# Stepwise changes to a minibinder against a Micrococcales helix-turn-helix protein

The target is a helix-turn-helix domain-containing protein from Micrococcales.

Target sequence: MATIAPWTPDHDTQLAALHAQGLSVRHIAERMGMTKTRVADRARKAGLRWDRAQTAAATRAVVIDAKARRALLEHKLLDDAERLRAQMWEPHEYIDHGGKDYIEVRWQQDEPTPTDKLKLMSAATQAIDRSLKIAQHDSDGGTHEALSMLQRLADAIGVPEPGSVA

Starting binder: SKKKIIRKARFFIRTLERMIKVMERQVERMEKKKKKKKGGKKKKRSLKYKIKKNKLVIRILKSFVEQFESLLEELDEEE

Here is the predicted structure of the unmutated complex.
Amino acid sequence: MATIAPWTPDHDTQLAALHAQGLSVRHIAERMGMTKTRVADRARKAGLRWDRAQTAAATRAVVIDAKARRALLEHKLLDDAERLRAQMWEPHEYIDHGGKDYIEVRWQQDEPTPTDKLKLMSAATQAIDRSLKIAQHDSDGGTHEALSMLQRLADAIGVPEPGSVA
Amino acid sequence: SKKKIIRKARFFIRTLERMIKVMERQVERMEKKKKKKKGGKKKKRSLKYKIKKNKLVIRILKSFVEQFESLLEELDEEE
């Protein structure tokens, strides 16, 4: 009975924001990592209702879900680019099959070779390009959840906030 | 070769810098639209969100440029 995580005020803010975007209880639950029952119960307590009198609302929810998925992909591609960038400065294990007997040799360097760093740069740049193309296509660019993911990425890589003084 | 790696790395850095410039121009245009649409409350909120998102992405990309430039500095240290 005490096995579920407590519901926080931040969750209430997230719930209200997703409801305002027109997402169904199911999609909100998926995004928040909660059960549908928990989300529905909490929304009821917060006075949030879904108007089911309009078929257009159901159709909009499907369209919004696809757009939200693309917005999340946009941010995941930037996260992938950061993971690739980080590997440029992390230890790498190398494997070679030596000589005439194809004996496996393993060794580790503190950082990748310059050639492998370039490959990581290329992959990261391609992920960034793909991310920006998705953002440009949708023009809306995302949801509260997607913006929160971007902010966490920026914090992880040490990007200062606007107006932050160094 | 080292020269080839430097050339390709510079190409990727310049590509990111062009993306940043395009996004900075988009932010400028959106900020001008936001000022002109004083009565359009819902459209102002949408623009505010888009501006904040683009500014955040610009900062992320600038950080990538700095990290990629570190490779160039490593290779240029031929002392």

All structures and binding outcomes here are computed, and none has been measured.

1. Predicted affinity following V57A turns out far lower. V57, on the binder's second helix, packs against the target's L150. Alanine leaves only a methyl group to make that contact, and the variant has no reliable binding pose. The likely reading is that this hydrophobic spot needs a fuller side chain, though without a pose we cannot see what gives way. The starting design remains the running best.

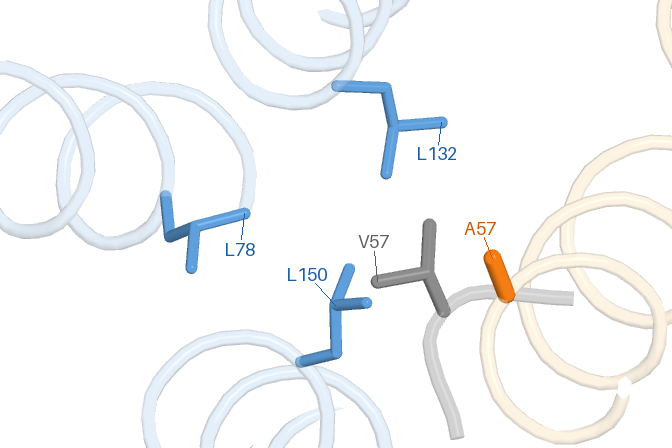
V57A near target residues L78, L132 and L150, with the old side chain in gray, the new one in orange and the target's residues in blue. Dashes in these pictures mark polar contacts in a single prediction; only those that persist from model to model count as bonds in the text.

2. In the event of I60F+Q67L, affinity for the target will probably decrease sharply. Both positions lie on the second helix. I60 sits against the target's L153, A154 and I157, while Q67 hydrogen-bonds to the target's R85 and W89 and packs along R85. The variant cannot be placed on the target with confidence. A rigid phenyl ring may crowd the first site, and leucine has no side-chain group for hydrogen bonding at the second. Either could be responsible, and neither is kept.

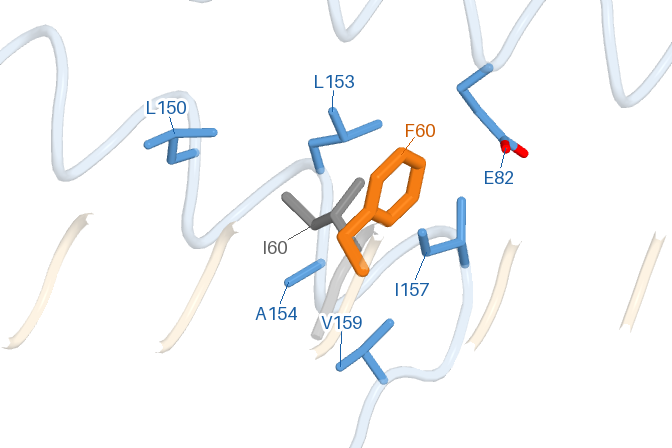
I60F, with the variant laid onto the earlier design's pose, near target residues L150, L153, A154 and I157.

3. Here is the prediction for L16D+F68M: binding is up. On the first helix, L16 packs against the target's I128; aspartate gives that up and sits near the like charge of the target's D129, which hardly looks helpful. On the second helix, F68 touches the target's M88 and M121, whereas the more flexible methionine touches L118 and M121.

The whole pose shifts as well. The binder's I5 picks up the target's T115 and K119, and its F12 picks up Q126. Its K8 and F12 leave the target's L118, and its Q67 stops packing on R85. The gain may come from this reseating, but it cannot be assigned to either change alone. Both enter the running best.

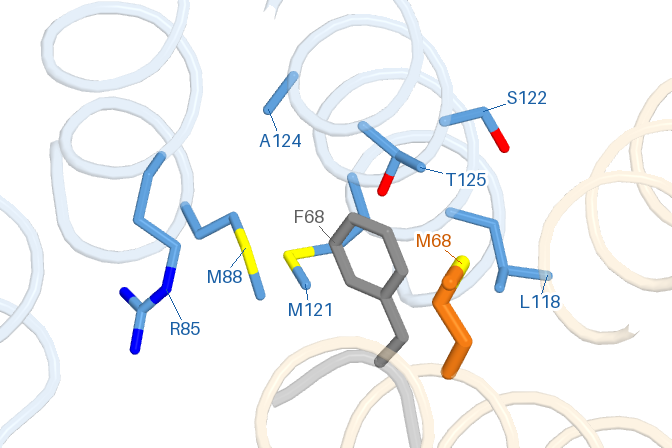
F68M among target residues M88, L118, M121 and T125.

4. Q67Y against the running best, in predicted binding: a large advantage to the running best. In the shifted pose, the binder's Q67 hydrogen-bonds to the target's R85 and lies against M121. With tyrosine, no dependable pose emerges. Tyrosine can form hydrogen bonds too, but its hydroxyl sits at the far end of a stiff ring, so it is probably a poor substitute for a slim, flexible amide. Glutamine stays.

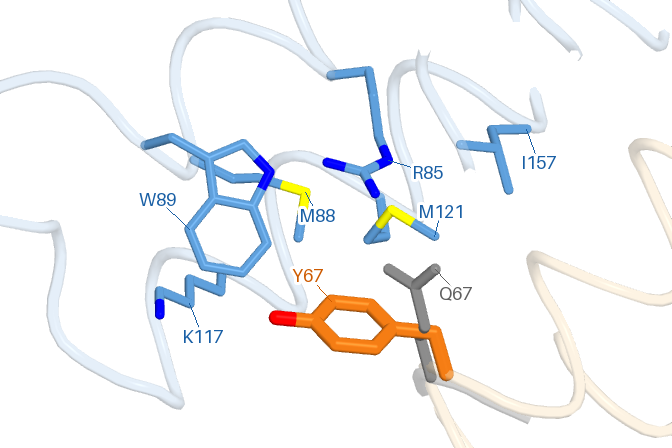
Q67Y beside target residues R85, W89, K117 and M121.

5. Computed affinity following F64V turns out about the same. F64, on the second helix, reaches the target's R85, M121, A124, T125, I128 and I157, and valine retains only M121 and T125. Elsewhere, the binder's Q67 gains a hydrogen bond to the backbone of the target's I157 and its L75 meets T115, while its R59 loses V159 and E161 and its L71 loses P114. Those gains may offset some of the lost packing, but the contacts do not really explain why removing the ring costs so little. The running best keeps F64.

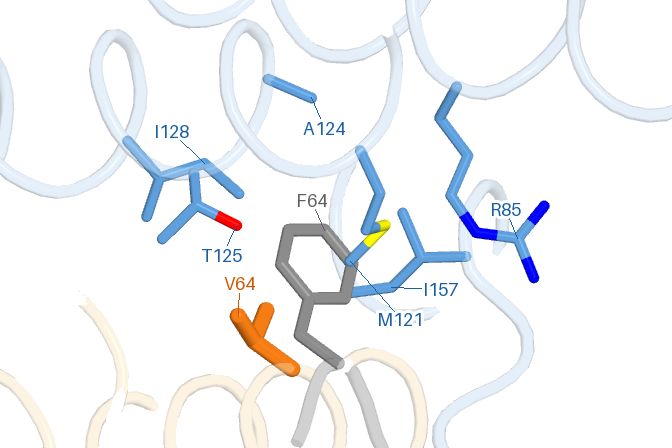
F64V among target residues R85, M121, A124, T125, I128 and I157.

6. With K53Y+I60V, affinity for the target will probably increase. K53, on the second helix, forms a salt bridge with the target's E74 and touches L150. Tyrosine gives up the salt bridge but spreads across the target's L132, L147 and L150 and the loop residues G141 and G142. Glycines leave their backbone exposed, which offers a good resting place for a flat ring.

Trimming I60 to valine loses the target's L150 but retains L153, A154 and I157. The binder's M19 and M23 also gain the target's L132 and its L56 gains L147, although its R59 leaves P162. The tyrosine's broad packing is an attractive explanation, but the valine arrives with it and may contribute. Both are carried forward.

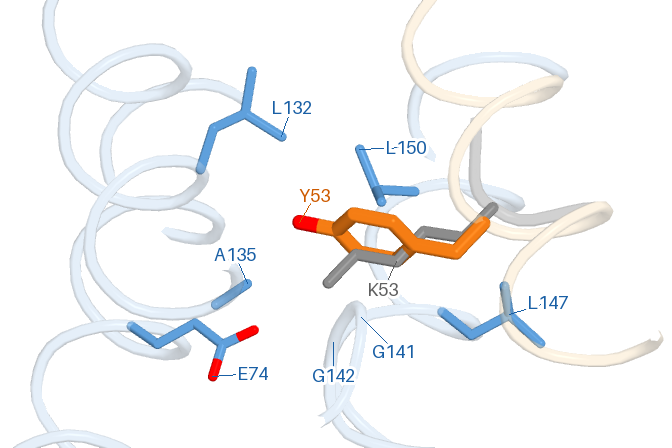
K53Y with target residues E74, L132, G141, G142, L147 and L150.

7. Here is the modelled call for Q67L+E74F: binding is far down. In the running best, the binder's Q67 packs on the target's M121, and the binder's own E74, near the end of the second helix, packs on P114. Leucine against methionine and phenylalanine against proline both sound reasonable, yet the variant finds no convincing pose. Q67 shows no hydrogen bond in this particular model, so the existing contacts offer no clear explanation. Both changes are dropped.

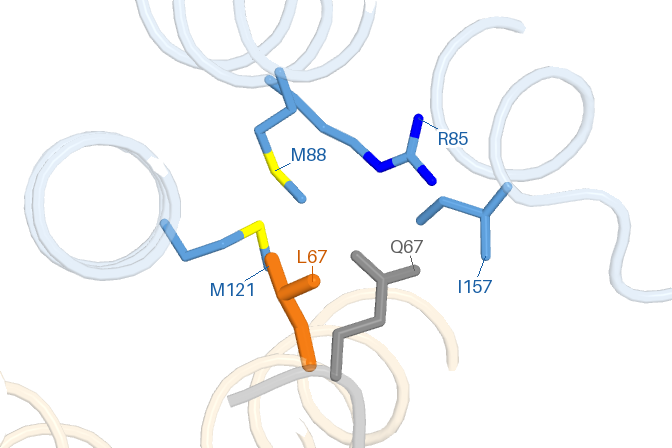
Q67L, with the variant laid onto the earlier design's pose, near target residues R85, M88, M121 and I157.

8. F64W against the running best, in predicted binding: advantage to the variant. Tryptophan keeps the phenylalanine's packing on the target's R85, M121, A124, I128 and I157, extends it to L153, and turns the contact with T125 into a hydrogen bond. An indole seems well suited to a broad, mostly hydrophobic site with a hydroxyl in it. Since valine roughly matches phenylalanine here, the benefit probably reflects the indole's particular reach and NH group more than a simple preference for bulk.

The binder also gains hydrogen bonds from Q26 to the target's Q136 and from Q67 to the backbone of I157, and its R59 returns to P162. Its M23, V57 and V60 lose the target's L132, L150 and L153, respectively. This single change joins the running best.

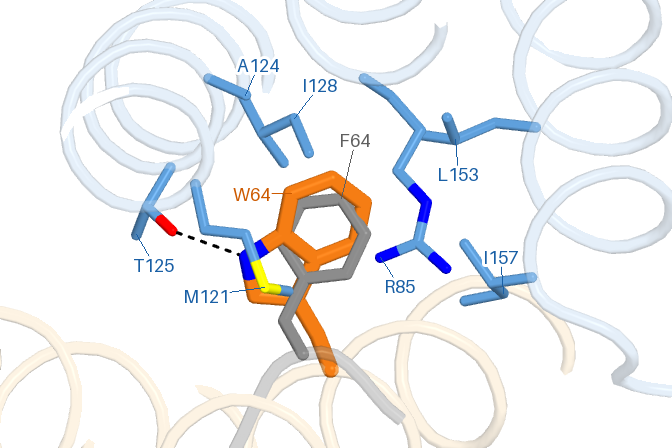
F64W among target residues R85, M121, A124, T125, I128, L153 and I157.

9. Expected affinity following I5Y+Q67Y turns out much lower. I5, near the start of the first helix, packs against the target's T115, L118 and K119. The binder's Q67 now hydrogen-bonds to both the target's R85 and the backbone of I157, while lying on M121. With the tyrosines in place, the pose is too uncertain to interpret. Q67Y alone has already been costly in an earlier background, so this says little about position 5. The running best is unchanged.

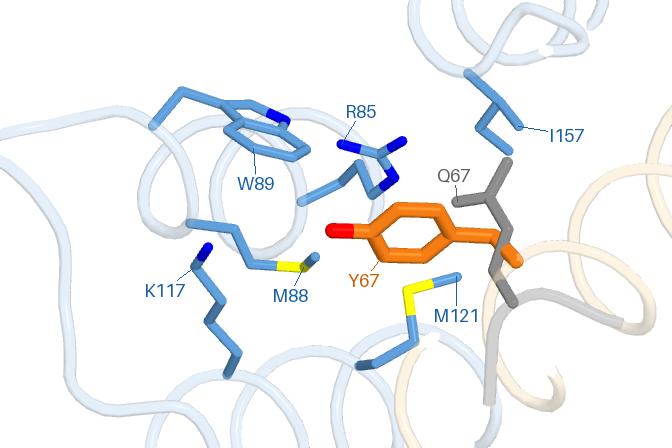
Q67Y near target residues R85, K117, M121 and I157.

10. In the event of I5Y+W64L, affinity for the target will probably decrease. Tyrosine at binder position 5 holds the target's L118 and K119 but loses T115. Leucine at 64 retains only I128 and I157 from the tryptophan's wide footprint and cannot hydrogen-bond to T125.

Farther away, the binder's Y49 and K50 lose backbone hydrogen bonds to the target's loop at S139, G142 and T143, and its D16 comes close to D129 again. New packing of the binder's Y53 on A146 and V57 on L150 apparently does not compensate. Losing the indole is a plausible cause, though its effect is not separated from that of I5Y. Neither change is kept.

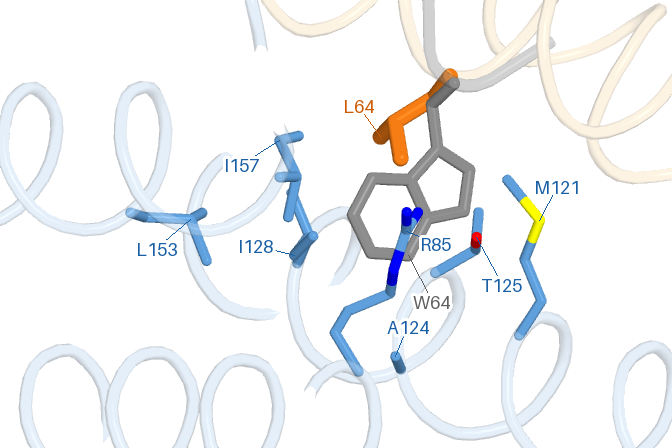
W64L among target residues M121, T125, I128, L153 and I157.

11. The prediction for Q67Y on its own is that binding is sharply down. This time there is a pose to inspect. The tyrosine packs on the target's M88, W89 and M121 and hydrogen-bonds to K117, but the glutamine's bonds to R85 and the I157 backbone are gone. The binder's V57 gains the target's L150 and its M68 gains L118, while its R59 loses P162.

The new contacts look respectable, which makes the result instructive. I would infer that the glutamine's small size and particular polar partners matter more than added aromatic surface. Q67 is retained.

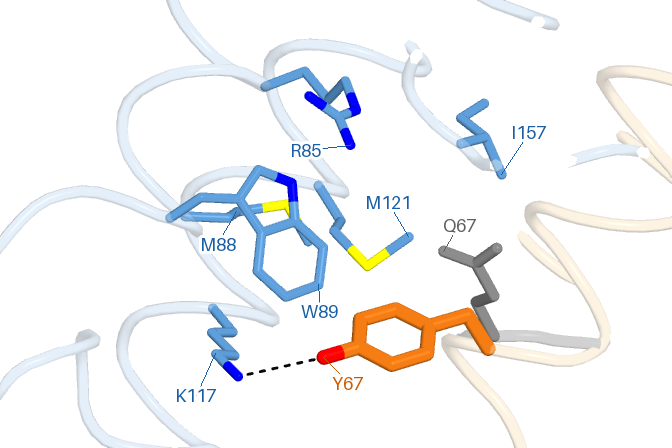
Q67Y with target residues R85, M88, W89, K117, M121 and I157.

12. Y53I+E74K against the running best, in computed binding: a wide advantage to the running best. Isoleucine at binder position 53 keeps the target's L147 and L150 and adds S139 and A146, but abandons L132, A135, G141 and G142. Lysine at binder position 74 makes no consistent contact, where glutamate touches the target's P114.

The binder's Y49 and K50 also lose backbone hydrogen bonds to the target's loop, Y49 stops packing on H144, and D16 approaches D129. The binder's M23 and N54 gain contacts with the target's Q136. The tyrosine ring may help hold the loop against the binder, although the charge reversal at 74 could share in the loss. Both changes are discarded.

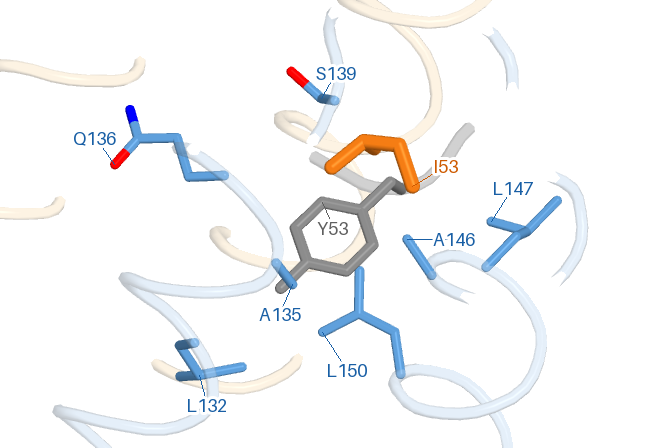
Y53I near target residues L132, A135, S139, A146, L147 and L150.

13. Modelled affinity following S63M+E74I turns out far lower. S63, on the second helix, only grazes the target's I157 and V159, and the binder's E74 rests on P114. Larger hydrophobic side chains might in principle add packing at both places, but the variant has no trustworthy pose. Methionine may lack room, or the helix end may need its glutamate; the light original contacts cannot tell us which. The running best stands.

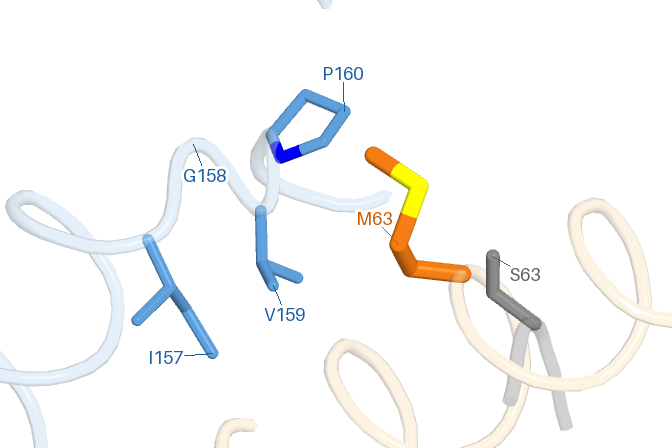
S63M beside target residues I157, G158, V159 and P160.

14. With Y53I+M68N, affinity for the target will probably fall steeply. The binder's Y53 spans the target's L132, A135, G141, G142, L147 and L150, and its M68 packs on M121. No credible pose survives the changes. Isoleucine cannot offer the ring's flat face, and asparagine puts a short polar group against a hydrophobic partner. Y53I has now appeared in two poorly predicted variants, which is suggestive, but never alone. Neither change goes forward.

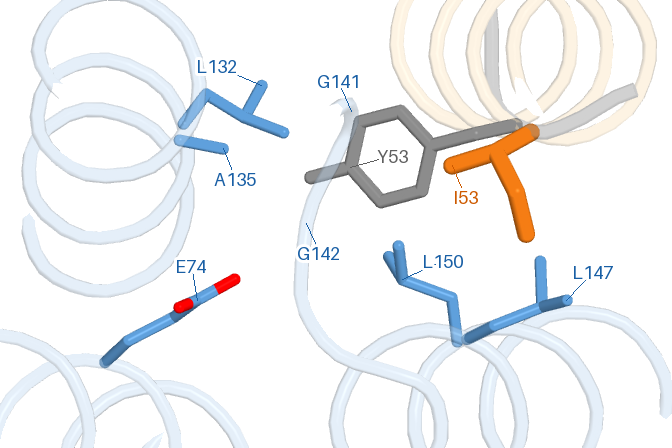
Y53I, with the variant laid onto the earlier design's pose, near target residues L132, A135, G141, G142, L147 and L150.

15. Here is the computed call for I5F+Y49L: binding is heavily down. Phenylalanine at binder position 5 keeps the target's L118 and K119 and loses T115, as tyrosine does. Y49, on the second helix, packs on the target's G141, G142, H144 and L147 and hydrogen-bonds to the backbone of G142, T143 and H144. Leucine keeps only the packing on G142 and H144.

The binder's Q26, Y53 and W64 also lose the target's Q136, A135 and L153, respectively, and its D16 nears D129, while its Y53 gains A146 and its V57 gains L150. A loosened grip on the loop seems the likeliest explanation, though I5F may contribute. Both changes are rejected.

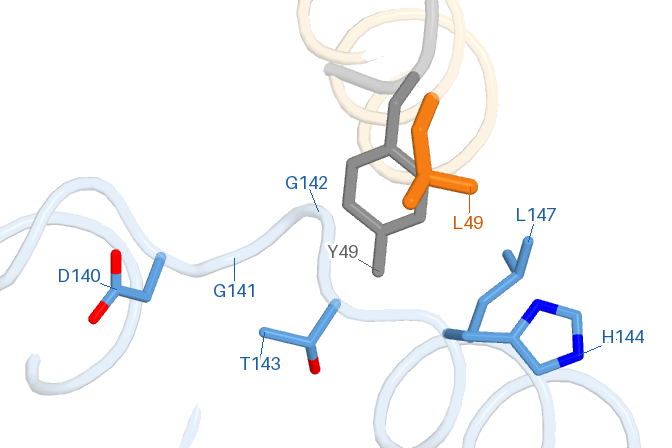
Y49L against target residues G141, G142, T143, H144 and L147.

The best design overall is variant 8, which carries L16D+K53Y+I60V+F64W+F68M. It is predicted to bind far better than the starting design, and its interface is modelled with confidence.

Final binder: SKKKIIRKARFFIRTDERMIKVMERQVERMEKKKKKKKGGKKKKRSLKYKIKYNKLVIRVLKSWVEQMESLLEELDEEE

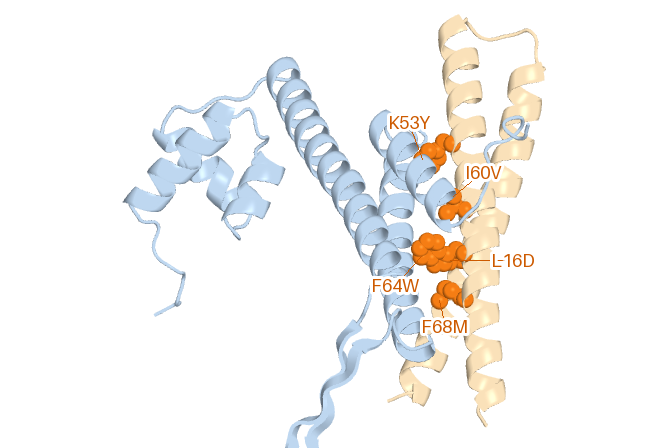
The whole final complex, with the target in pale blue, the binder in pale orange and the side chains that differ from the start as orange spheres.

For this target, the predictions favor an interface carried mainly by the binder's second helix. The clearest preferences are tryptophan at 64, which packs across the target's M121, I128, L153 and I157 and hydrogen-bonds to T125, and glutamine at 67, which links R85 to the I157 backbone. Tyrosines at 49 and 53 are favored against the target's loop around G141 and G142, though that evidence comes from paired changes.

Between these sites, the better-predicted designs use aliphatic side chains at binder positions 56, 57 and 60 against the target's L132, L147, L150 and A154. Methionine at 68 and leucines at 71, 72 and 75 cover the target's surface from P114 to M121. The first helix adds I5 and F12 for packing and Q26 for a hydrogen bond. The binder's D16 arrives with a predicted gain, but nothing shows that it helps.

The predictions argue most directly against tyrosine at binder position 67 and alanine at 57. More tentatively, because these changes only appear in pairs, they disfavor aromatic rings at 5 and 60, aliphatic replacements at 49 and 53, methionine at 63, leucine at 64 or 67, asparagine at 68, and phenylalanine, isoleucine or lysine in place of the binder's E74.